# Side-chain substitutions in a minibinder against a DjlA domain protein

The target is a co-chaperone DjlA N-terminal domain-containing protein from Rhodobacterales.

Target sequence: MFERLKSFFHHRAAPAKPLHELDAAHAMGALLVKVAIADHTYLFEEVEQIDRILAEAYHLKPLQAAKMRAECERLAFEMPGIEEMAARIRDGVDYEHRRAAVEAMWKLAEIDGISDADETALVELIEDHLGLERTDSEEARASAVIP

Starting binder: MEKEEKLKILKEAIEIVEEFIDDYPDNDIYSKIGATQFMILFLKKKGIELKSKDPDKVVDEVERRIKILESQ

In silico complex, binder last:
Amino acid sequence: MFERLKSFFHHRAAPAKPLHELDAAHAMGALLVKVAIADHTYLFEEVEQIDRILAEAYHLKPLQAAKMRAECERLAFEMPGIEEMAARIRDGVDYEHRRAAVEAMWKLAEIDGISDADETALVELIEDHLGLERTDSEEARASAVIP
Amino acid sequence: MEKEEKLKILKEAIEIVEEFIDDYPDNDIYSKIGATQFMILFLKKKGIELKSKDPDKVVDEVERRIKILESQ
């Protein structure tokens, strides 16, 4: 049982892919991480929700989503400003998927029932850079508080 | 929490990681980080808190807990 696990965890890992080669999906996940940490806390519930969002959006098993989130966390910590990352997404992701991503960001911001002003301001900034129409942004936010 | 339920939960976490390793045998650092964080979060959600967040120590802690429970 444990010999394979110990080998997996204890042996030297292969090199990770360079950050500049991470795709628009990882850029989206990195923005989710930035929303989660906007108030300088990173809740267990937010980590779990990010994994769920990634698994649903990209058809990942739970541990695949956790791996992708770890890659997204690296990108979020090391990437250029939010504006450049949003532009990569706008250029590589159609409007409907950008709209769905913003809805996921609002759900993430609402996870404990308290919207933080820093998180709200960040999601609104991201909406603008992703080119969402105002009515779609209002609907995405309203939808996030209704399961 | 009952001994049998705790043992089931610990073994479930191990089985999920084993399946991941079988599906993705090319191991990189984010596979280790993801699997470590998965075990911590999965177990915490079910009421089992691990003491370590270190990838090298988390598996040893889970192994130790399973062996103790099985010896009882």

All structures and binding changes described here are computed predictions, not laboratory measurements.

## E18V, S31E and Q37F

Incorporating E18V, S31E and Q37F into the starting binder is predicted to reduce affinity sharply. The original Glu18, Ser31 and Gln37 hydrogen-bond to target Arg4, Lys67 and Arg69, respectively. The variant cannot be placed reliably on the target, so the responsible substitution is unknown.

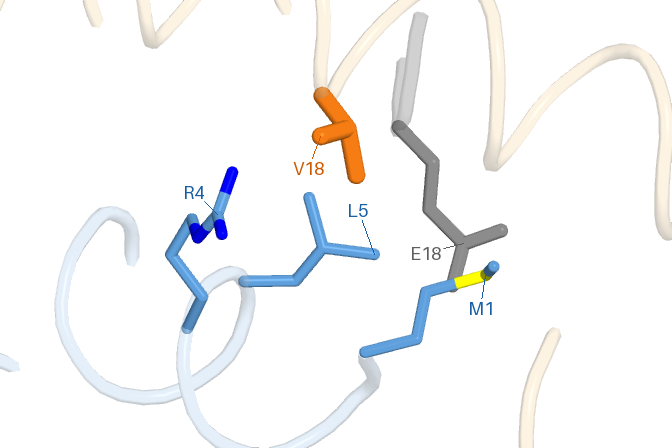
E18V near target Met1, Arg4 and Leu5, with the old side chain gray, the new one orange and target residues blue. In every panel, a dashed line is a polar contact in that particular model; only those that persist from model to model count as bonds in the text.

## I21V, D28L and F38L

As for I21V, D28L and F38L, the binder is expected to end up binding far worse. Its Ile21 originally rests against target Leu5 and Phe8, Phe38 against target Leu63, and loop residue Asp28 pairs with target Lys67. Smaller hydrophobes and a lost charge could each matter, but no dependable complex emerges.

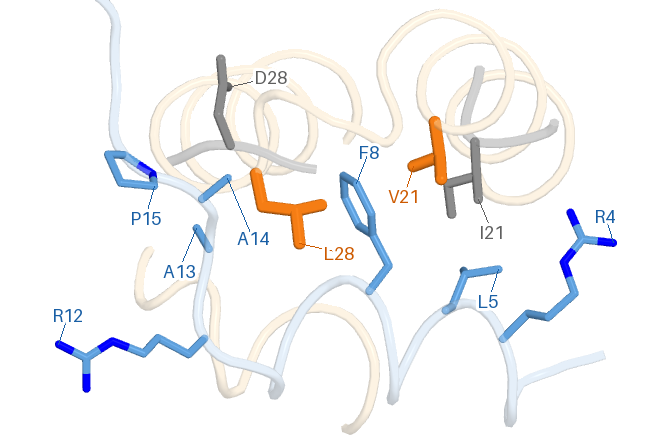
D28L and I21V, laid onto the earlier pose, near target Leu5, Phe8 and Ala14.

## D22E, D28N and Q37K

Predicted binding after D22E, D28N and Q37K is much weaker than that of the starting design. Binder positions 22 and 28 lose their salt bridges to target Arg4 and Lys67. The new Lys37 pairs with target Glu73 but sits near target Arg69, probably turning a hydrogen-bond partner into a source of repulsion.

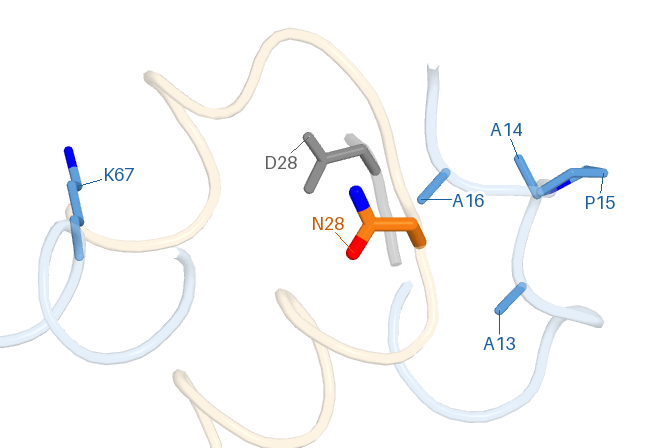
D28N near target Ala14, Ala16 and Lys67.

## D28G, K45E and E63L

Incorporating D28G, K45E and E63L is expected to lower affinity greatly. The original binder residues form salt bridges with target Lys67, Glu48 and Lys6, respectively, and all are lost as the binder shifts. Its Leu63 still lies against target Phe2 and Lys6, apparently without making up the difference.

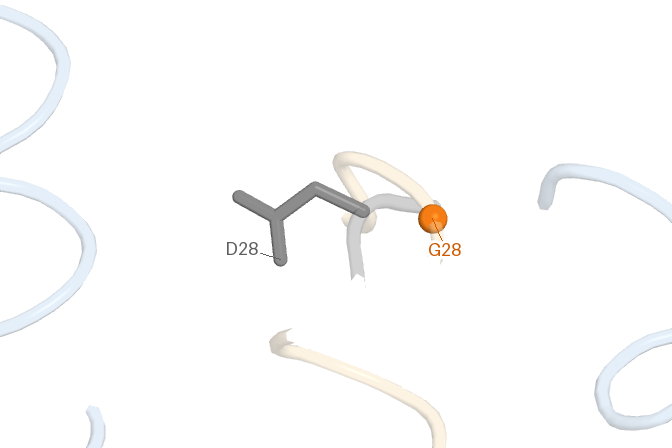
D28G, with the old binder laid onto the new pose and no target residue close enough to draw.

## E15D

With E15D, the binder ends up with about the same predicted affinity. Neither acid at this first-helix position makes lasting contact with the target, which probably explains the indifference. The starting sequence remains the best design so far.

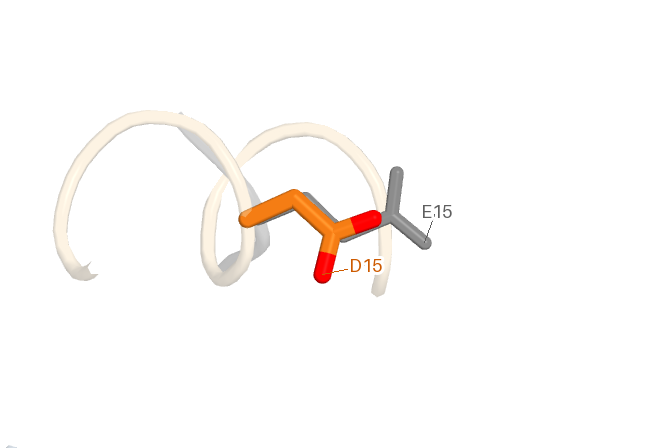
E15D, with no target residue close enough to draw.

## Y30D, S31Y and K44I

Modelled binding after Y30D, S31Y and K44I is far poorer than that of the best design so far. In the binder's second helix, Tyr30 lies across target Ala16, Ala70, Glu71 and Arg74. Aspartate gains a salt bridge to Arg74 but gives up the broad ring and brings negative charge near Glu71. Binder Tyr31 loses serine's hydrogen bond to target Lys67, while position 44 keeps touching target Phe44.

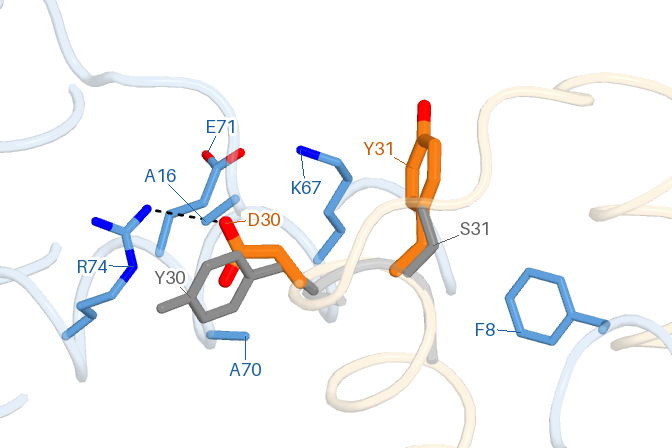
Y30D and S31Y near target Phe8, Lys67, Glu71 and Arg74.

## I14F, D28T and S31N

Incorporating I14F, D28T and S31N is predicted to weaken binding severely, and the variant has no trustworthy placement. A ring may crowd the spot where binder Ile14 meets target Phe2 and Leu5. The other substitutions alter Asp28 and Ser31, both partners of target Lys67.

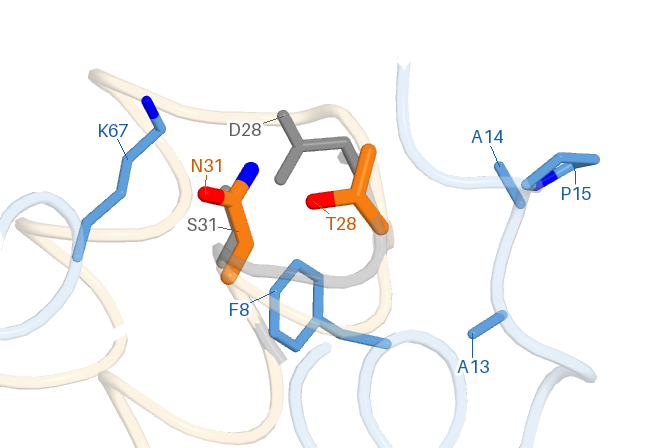
D28T and S31N near target Phe8, Ala14 and Lys67.

## E18D, A35V and P55N

As for E18D, A35V and P55N, the binder is expected to bind worse. Its Asp18 adds a salt bridge to target Arg4, Asn55 reaches target Phe9, and Val35 keeps alanine's contacts with target Phe8, Phe9 and Leu63. However, binder Val17 and Met39 lose Phe9, suggesting that extra bulk at position 35 may hold its neighbours away.

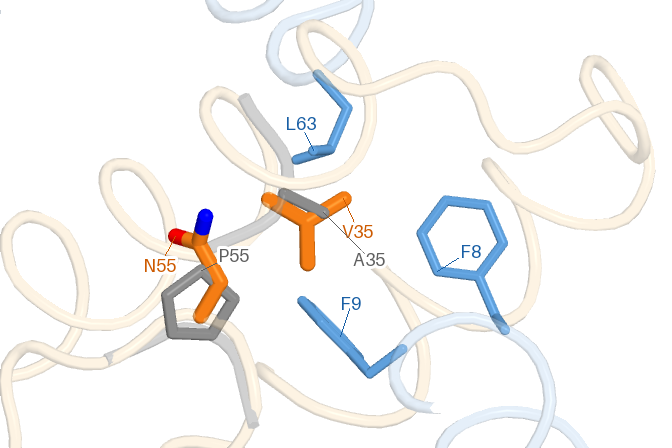
A35V and P55N near target Phe8, Phe9 and Leu63.

## E18Y, D28N and L41P

Predicted binding after E18Y, D28N and L41P falls far below that of the best design so far, and the arrangement of the complex is uncertain. Proline may break the helix where binder Leu41 meets target Phe44 and Val47. The variant also removes negative charges near target Arg4 and Lys67.

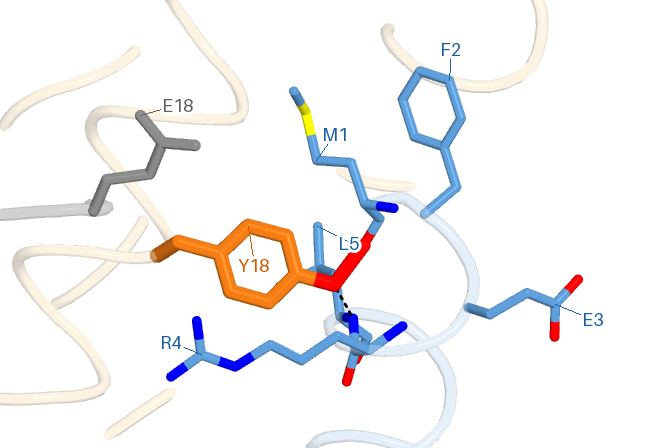
E18Y near target Phe2, Arg4 and Leu5.

## S31E

Incorporating S31E alone is predicted to boost affinity. Binder Ser31 touches target Phe8 and hydrogen-bonds to target Lys67. Glutamate keeps the Phe8 contact, lies along the lysine and forms a salt bridge with it, so added reach and complementary charge plausibly explain the gain. A substitution from the unsuccessful first variant thus helps when isolated, and it is carried forward.

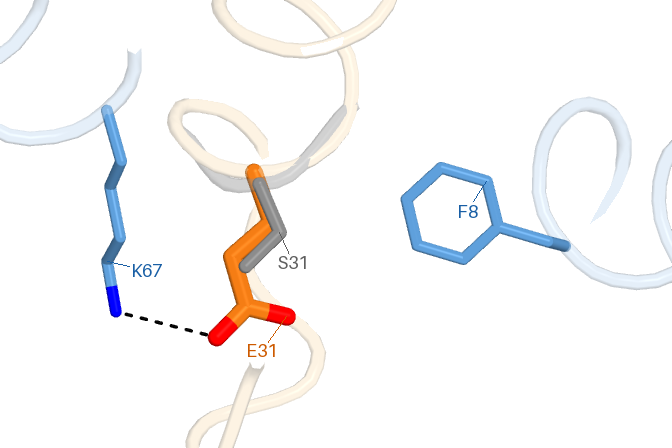
S31E near target Phe8 and Lys67.

## E18L

With E18L, the binder is expected to end up binding far worse. Its Glu18 has a backbone hydrogen bond with target Arg4 and touches target Leu5. Leucine rests against both but lacks that bond, and binder Tyr24 loses its hold on target Phe8 and the Leu63 backbone. These losses may be costly in this setting, and the substitution is set aside.

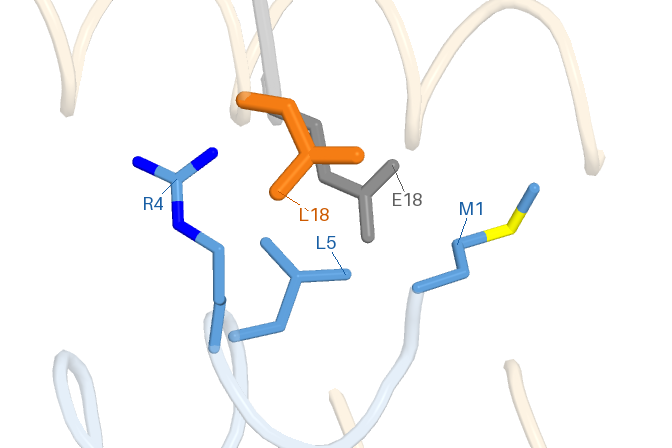
E18L near target Met1, Arg4 and Leu5.

## F20W, L41I and I66V

Computed binding after F20W, L41I and I66V is weaker than that of the best design so far. Binder Trp20 keeps target Leu63 and trades Lys61 for Ala66 and Lys67. Binder Ile41 adds target Glu48, and Val66 retains target Phe2. Losses elsewhere, including binder Asp23's salt bridge to target Lys61, may outweigh the new contacts.

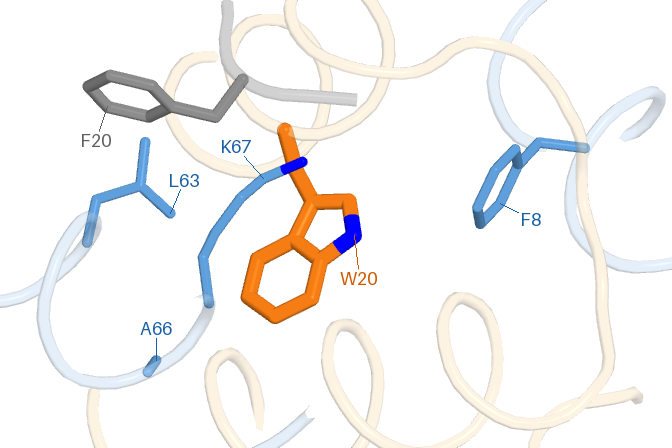
F20W near target Leu63, Ala66 and Lys67, with the old binder laid onto the new pose.

## D60P

Incorporating D60P is expected to cut affinity drastically, leaving no convincing bound arrangement. Binder Asp60 only grazes target Lys6 and His10, so lost contacts explain little. More likely, proline, which lacks a backbone amide hydrogen, distorts the third helix.

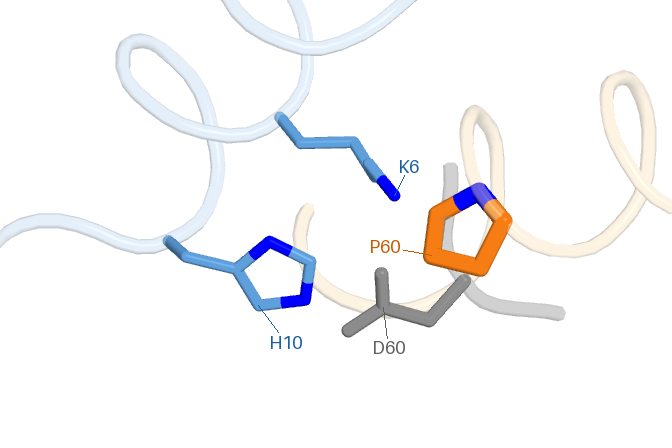
D60P near target Lys6 and His10.

## V17K, D22K and Y24E

As for V17K, D22K and Y24E, the binder is modelled in a different position and binds far worse. Its Val17 contact with target Leu5 and Asp22 salt bridge to target Arg4 disappear, consistent with lysine suiting neither a hydrophobic nor a positive neighbour. Binder Glu24 pairs with target Lys17 and Lys67 but loses tyrosine's packing against target Phe8 and Leu63.

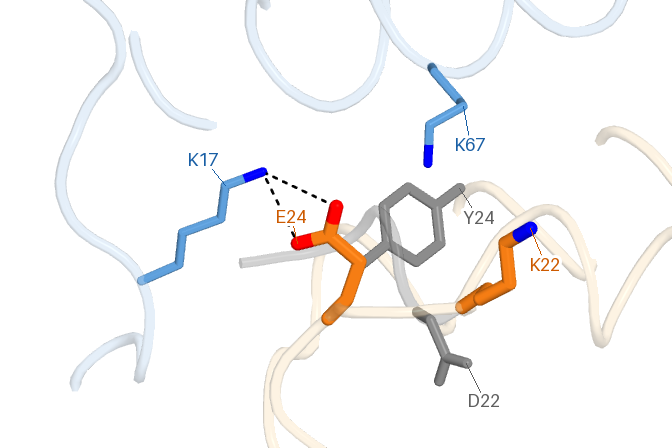
Y24E and D22K, with target Lys17 and Lys67 drawn and the old binder laid onto the new pose.

## E18L, N27P and S52V

Predicted binding after E18L, N27P and S52V is better than that of the best design so far, and all three are kept. In the binder's loop, Pro27 exchanges asparagine's contacts with target His11 for packing on Phe8, preserving the backbone hydrogen bond to target Ala14. Binder Leu18 again rests on target Arg4 and Leu5, while position 52 has no persistent partner.

Because E18L alone is strongly unfavorable, its companions evidently change the picture. Proline may stiffen the loop in a useful shape, but its contribution is not isolated.

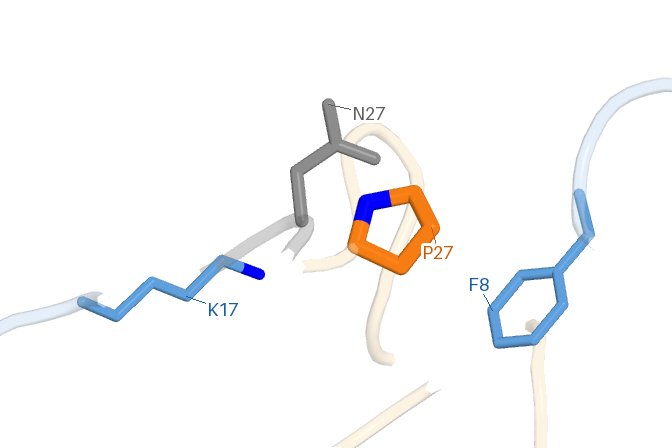
N27P near target Phe8 and Lys17, with the old binder laid onto the new pose.

## I16Y, D23E and T36D

Incorporating I16Y, D23E and T36D is predicted to reduce affinity. Binder position 16 still only brushes target Leu63, and the longer acid at position 23 switches from target Lys67 to Lys61. Binder Asp36 presses a charge against the ring of target Phe9, probably a poor match, while Asp26 loses its backbone hydrogen bond with target Lys17.

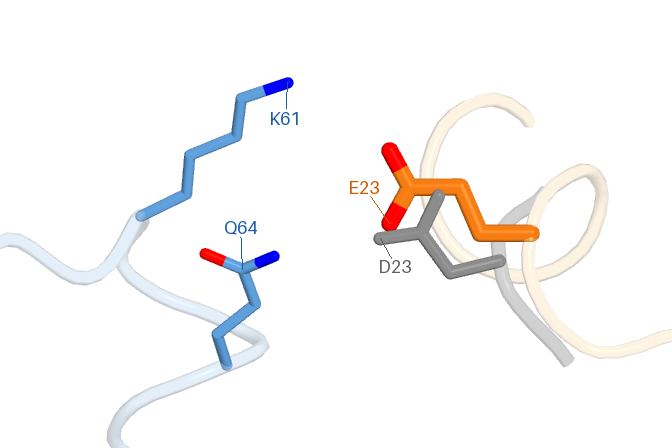
D23E near target Lys61 and Gln64, with the old binder laid onto the new pose.

## I16L, L41I and D56L

With I16L, L41I and D56L, the binder is expected to end up binding better, and the set is carried forward. Its Ile41 keeps target Val47 and Glu48 but releases Phe44. Binder Leu16 remains peripheral, and Leu56 preserves a backbone hydrogen bond with target His10. Elsewhere, binder Lys32 gains a hydrogen bond to the target's Phe8 backbone. These modest changes do not clearly explain the gain, and L41I also appears in an earlier, weaker variant.

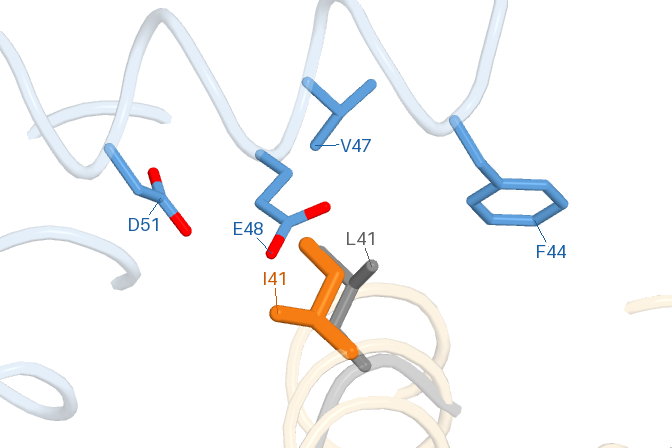
L41I near target Phe44, Val47 and Glu48.

## D26S, E31D and K57R

Modelled binding after D26S, E31D and K57R is far worse than that of the best design so far. By now, binder Glu31 pairs with target Lys17 and Arg74. The shorter aspartate keeps those salt bridges but no longer lies along Lys17, and binder Ser26 loses the backbone hydrogen bond with that same lysine. A looser grip on this target loop may outweigh binder Arg57's new hydrogen bond to target His10.

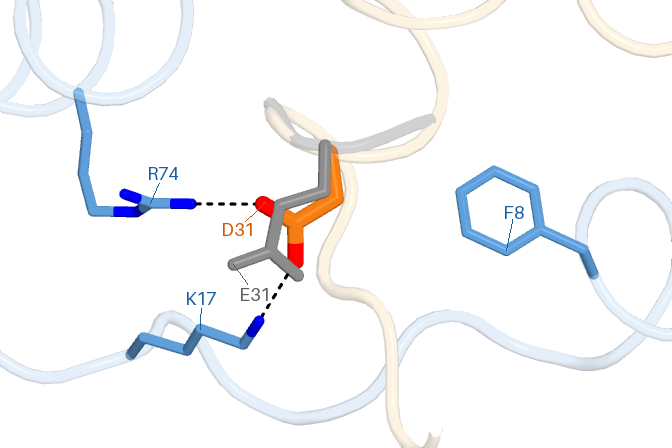
E31D near target Phe8, Lys17 and Arg74.

## E19K, F38T and K57W

Incorporating E19K, F38T and K57W is predicted to reduce affinity greatly. Binder Phe38 covers target Pro62, Leu63 and Ala66, a nonpolar patch that the small, polar threonine scarcely reaches. Binder position 19 also loosens from target Leu63, and Glu31 loses its salt bridge to target Arg74. Binder Trp57 gains packing on target His10, apparently too little to compensate.

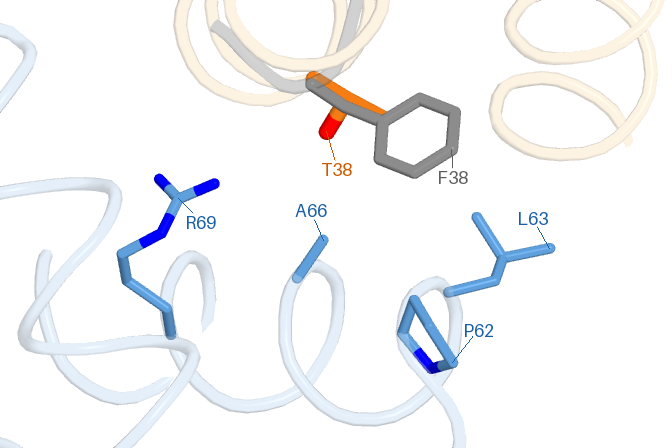
F38T near target Pro62, Leu63, Ala66 and Arg69.

## The resulting design

The best design overall carries I16L, E18L, N27P, S31E, L41I, S52V and D56L. It is predicted to bind far better than the starting design, with a confidently modelled interface.

Final binder: MEKEEKLKILKEAIELVLEFIDDYPDPDIYEKIGATQFMIIFLKKKGIELKVKDPLKVVDEVERRIKILESQ

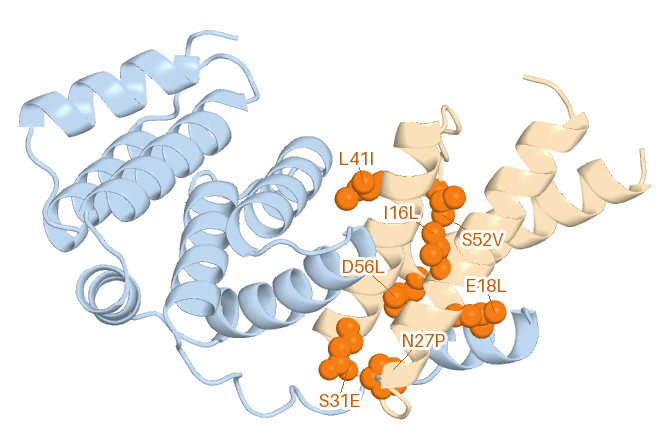
The whole final complex, with the target pale blue, the binder pale orange and side chains that differ from the start as orange spheres.

## What this target wants from a binder

The predictions favor a hydrophobic surface around target Phe2, Leu5, Phe8 and Phe9, supplied by binder Ile14, Val17, Ile21, Pro27, Ala35, Met39, Val59 and Ile66. They also favor aromatic coverage: binder Phe20 and Phe38 on target Leu63 and Ala66, and Tyr30 against target Arg74 and Phe77. An aliphatic side chain at binder position 41 meets target Val47.

Around this core, the favored designs place acids opposite the target's positive charges. In the final model, binder Asp22 pairs with target Arg4, Asp23 with Lys67, Asp28 with Arg74, Glu63 with Lys6, and Glu31 with Lys17 and Arg74. Glutamate at position 31 is the only improvement demonstrated in isolation. Binder residues 26 to 28 and Lys32 add hydrogen bonds along the target's stretch from Phe8 to Lys17.

The predictions argue against proline within the binder's helices, particularly at position 60, and against E18L without its accompanying substitutions. More tentatively, since the evidence comes from combined changes, they disfavor shrinking the aromatic residues, enlarging Ala35, neutralizing Asp28, shortening Glu31, or placing lysine beside the target's arginines.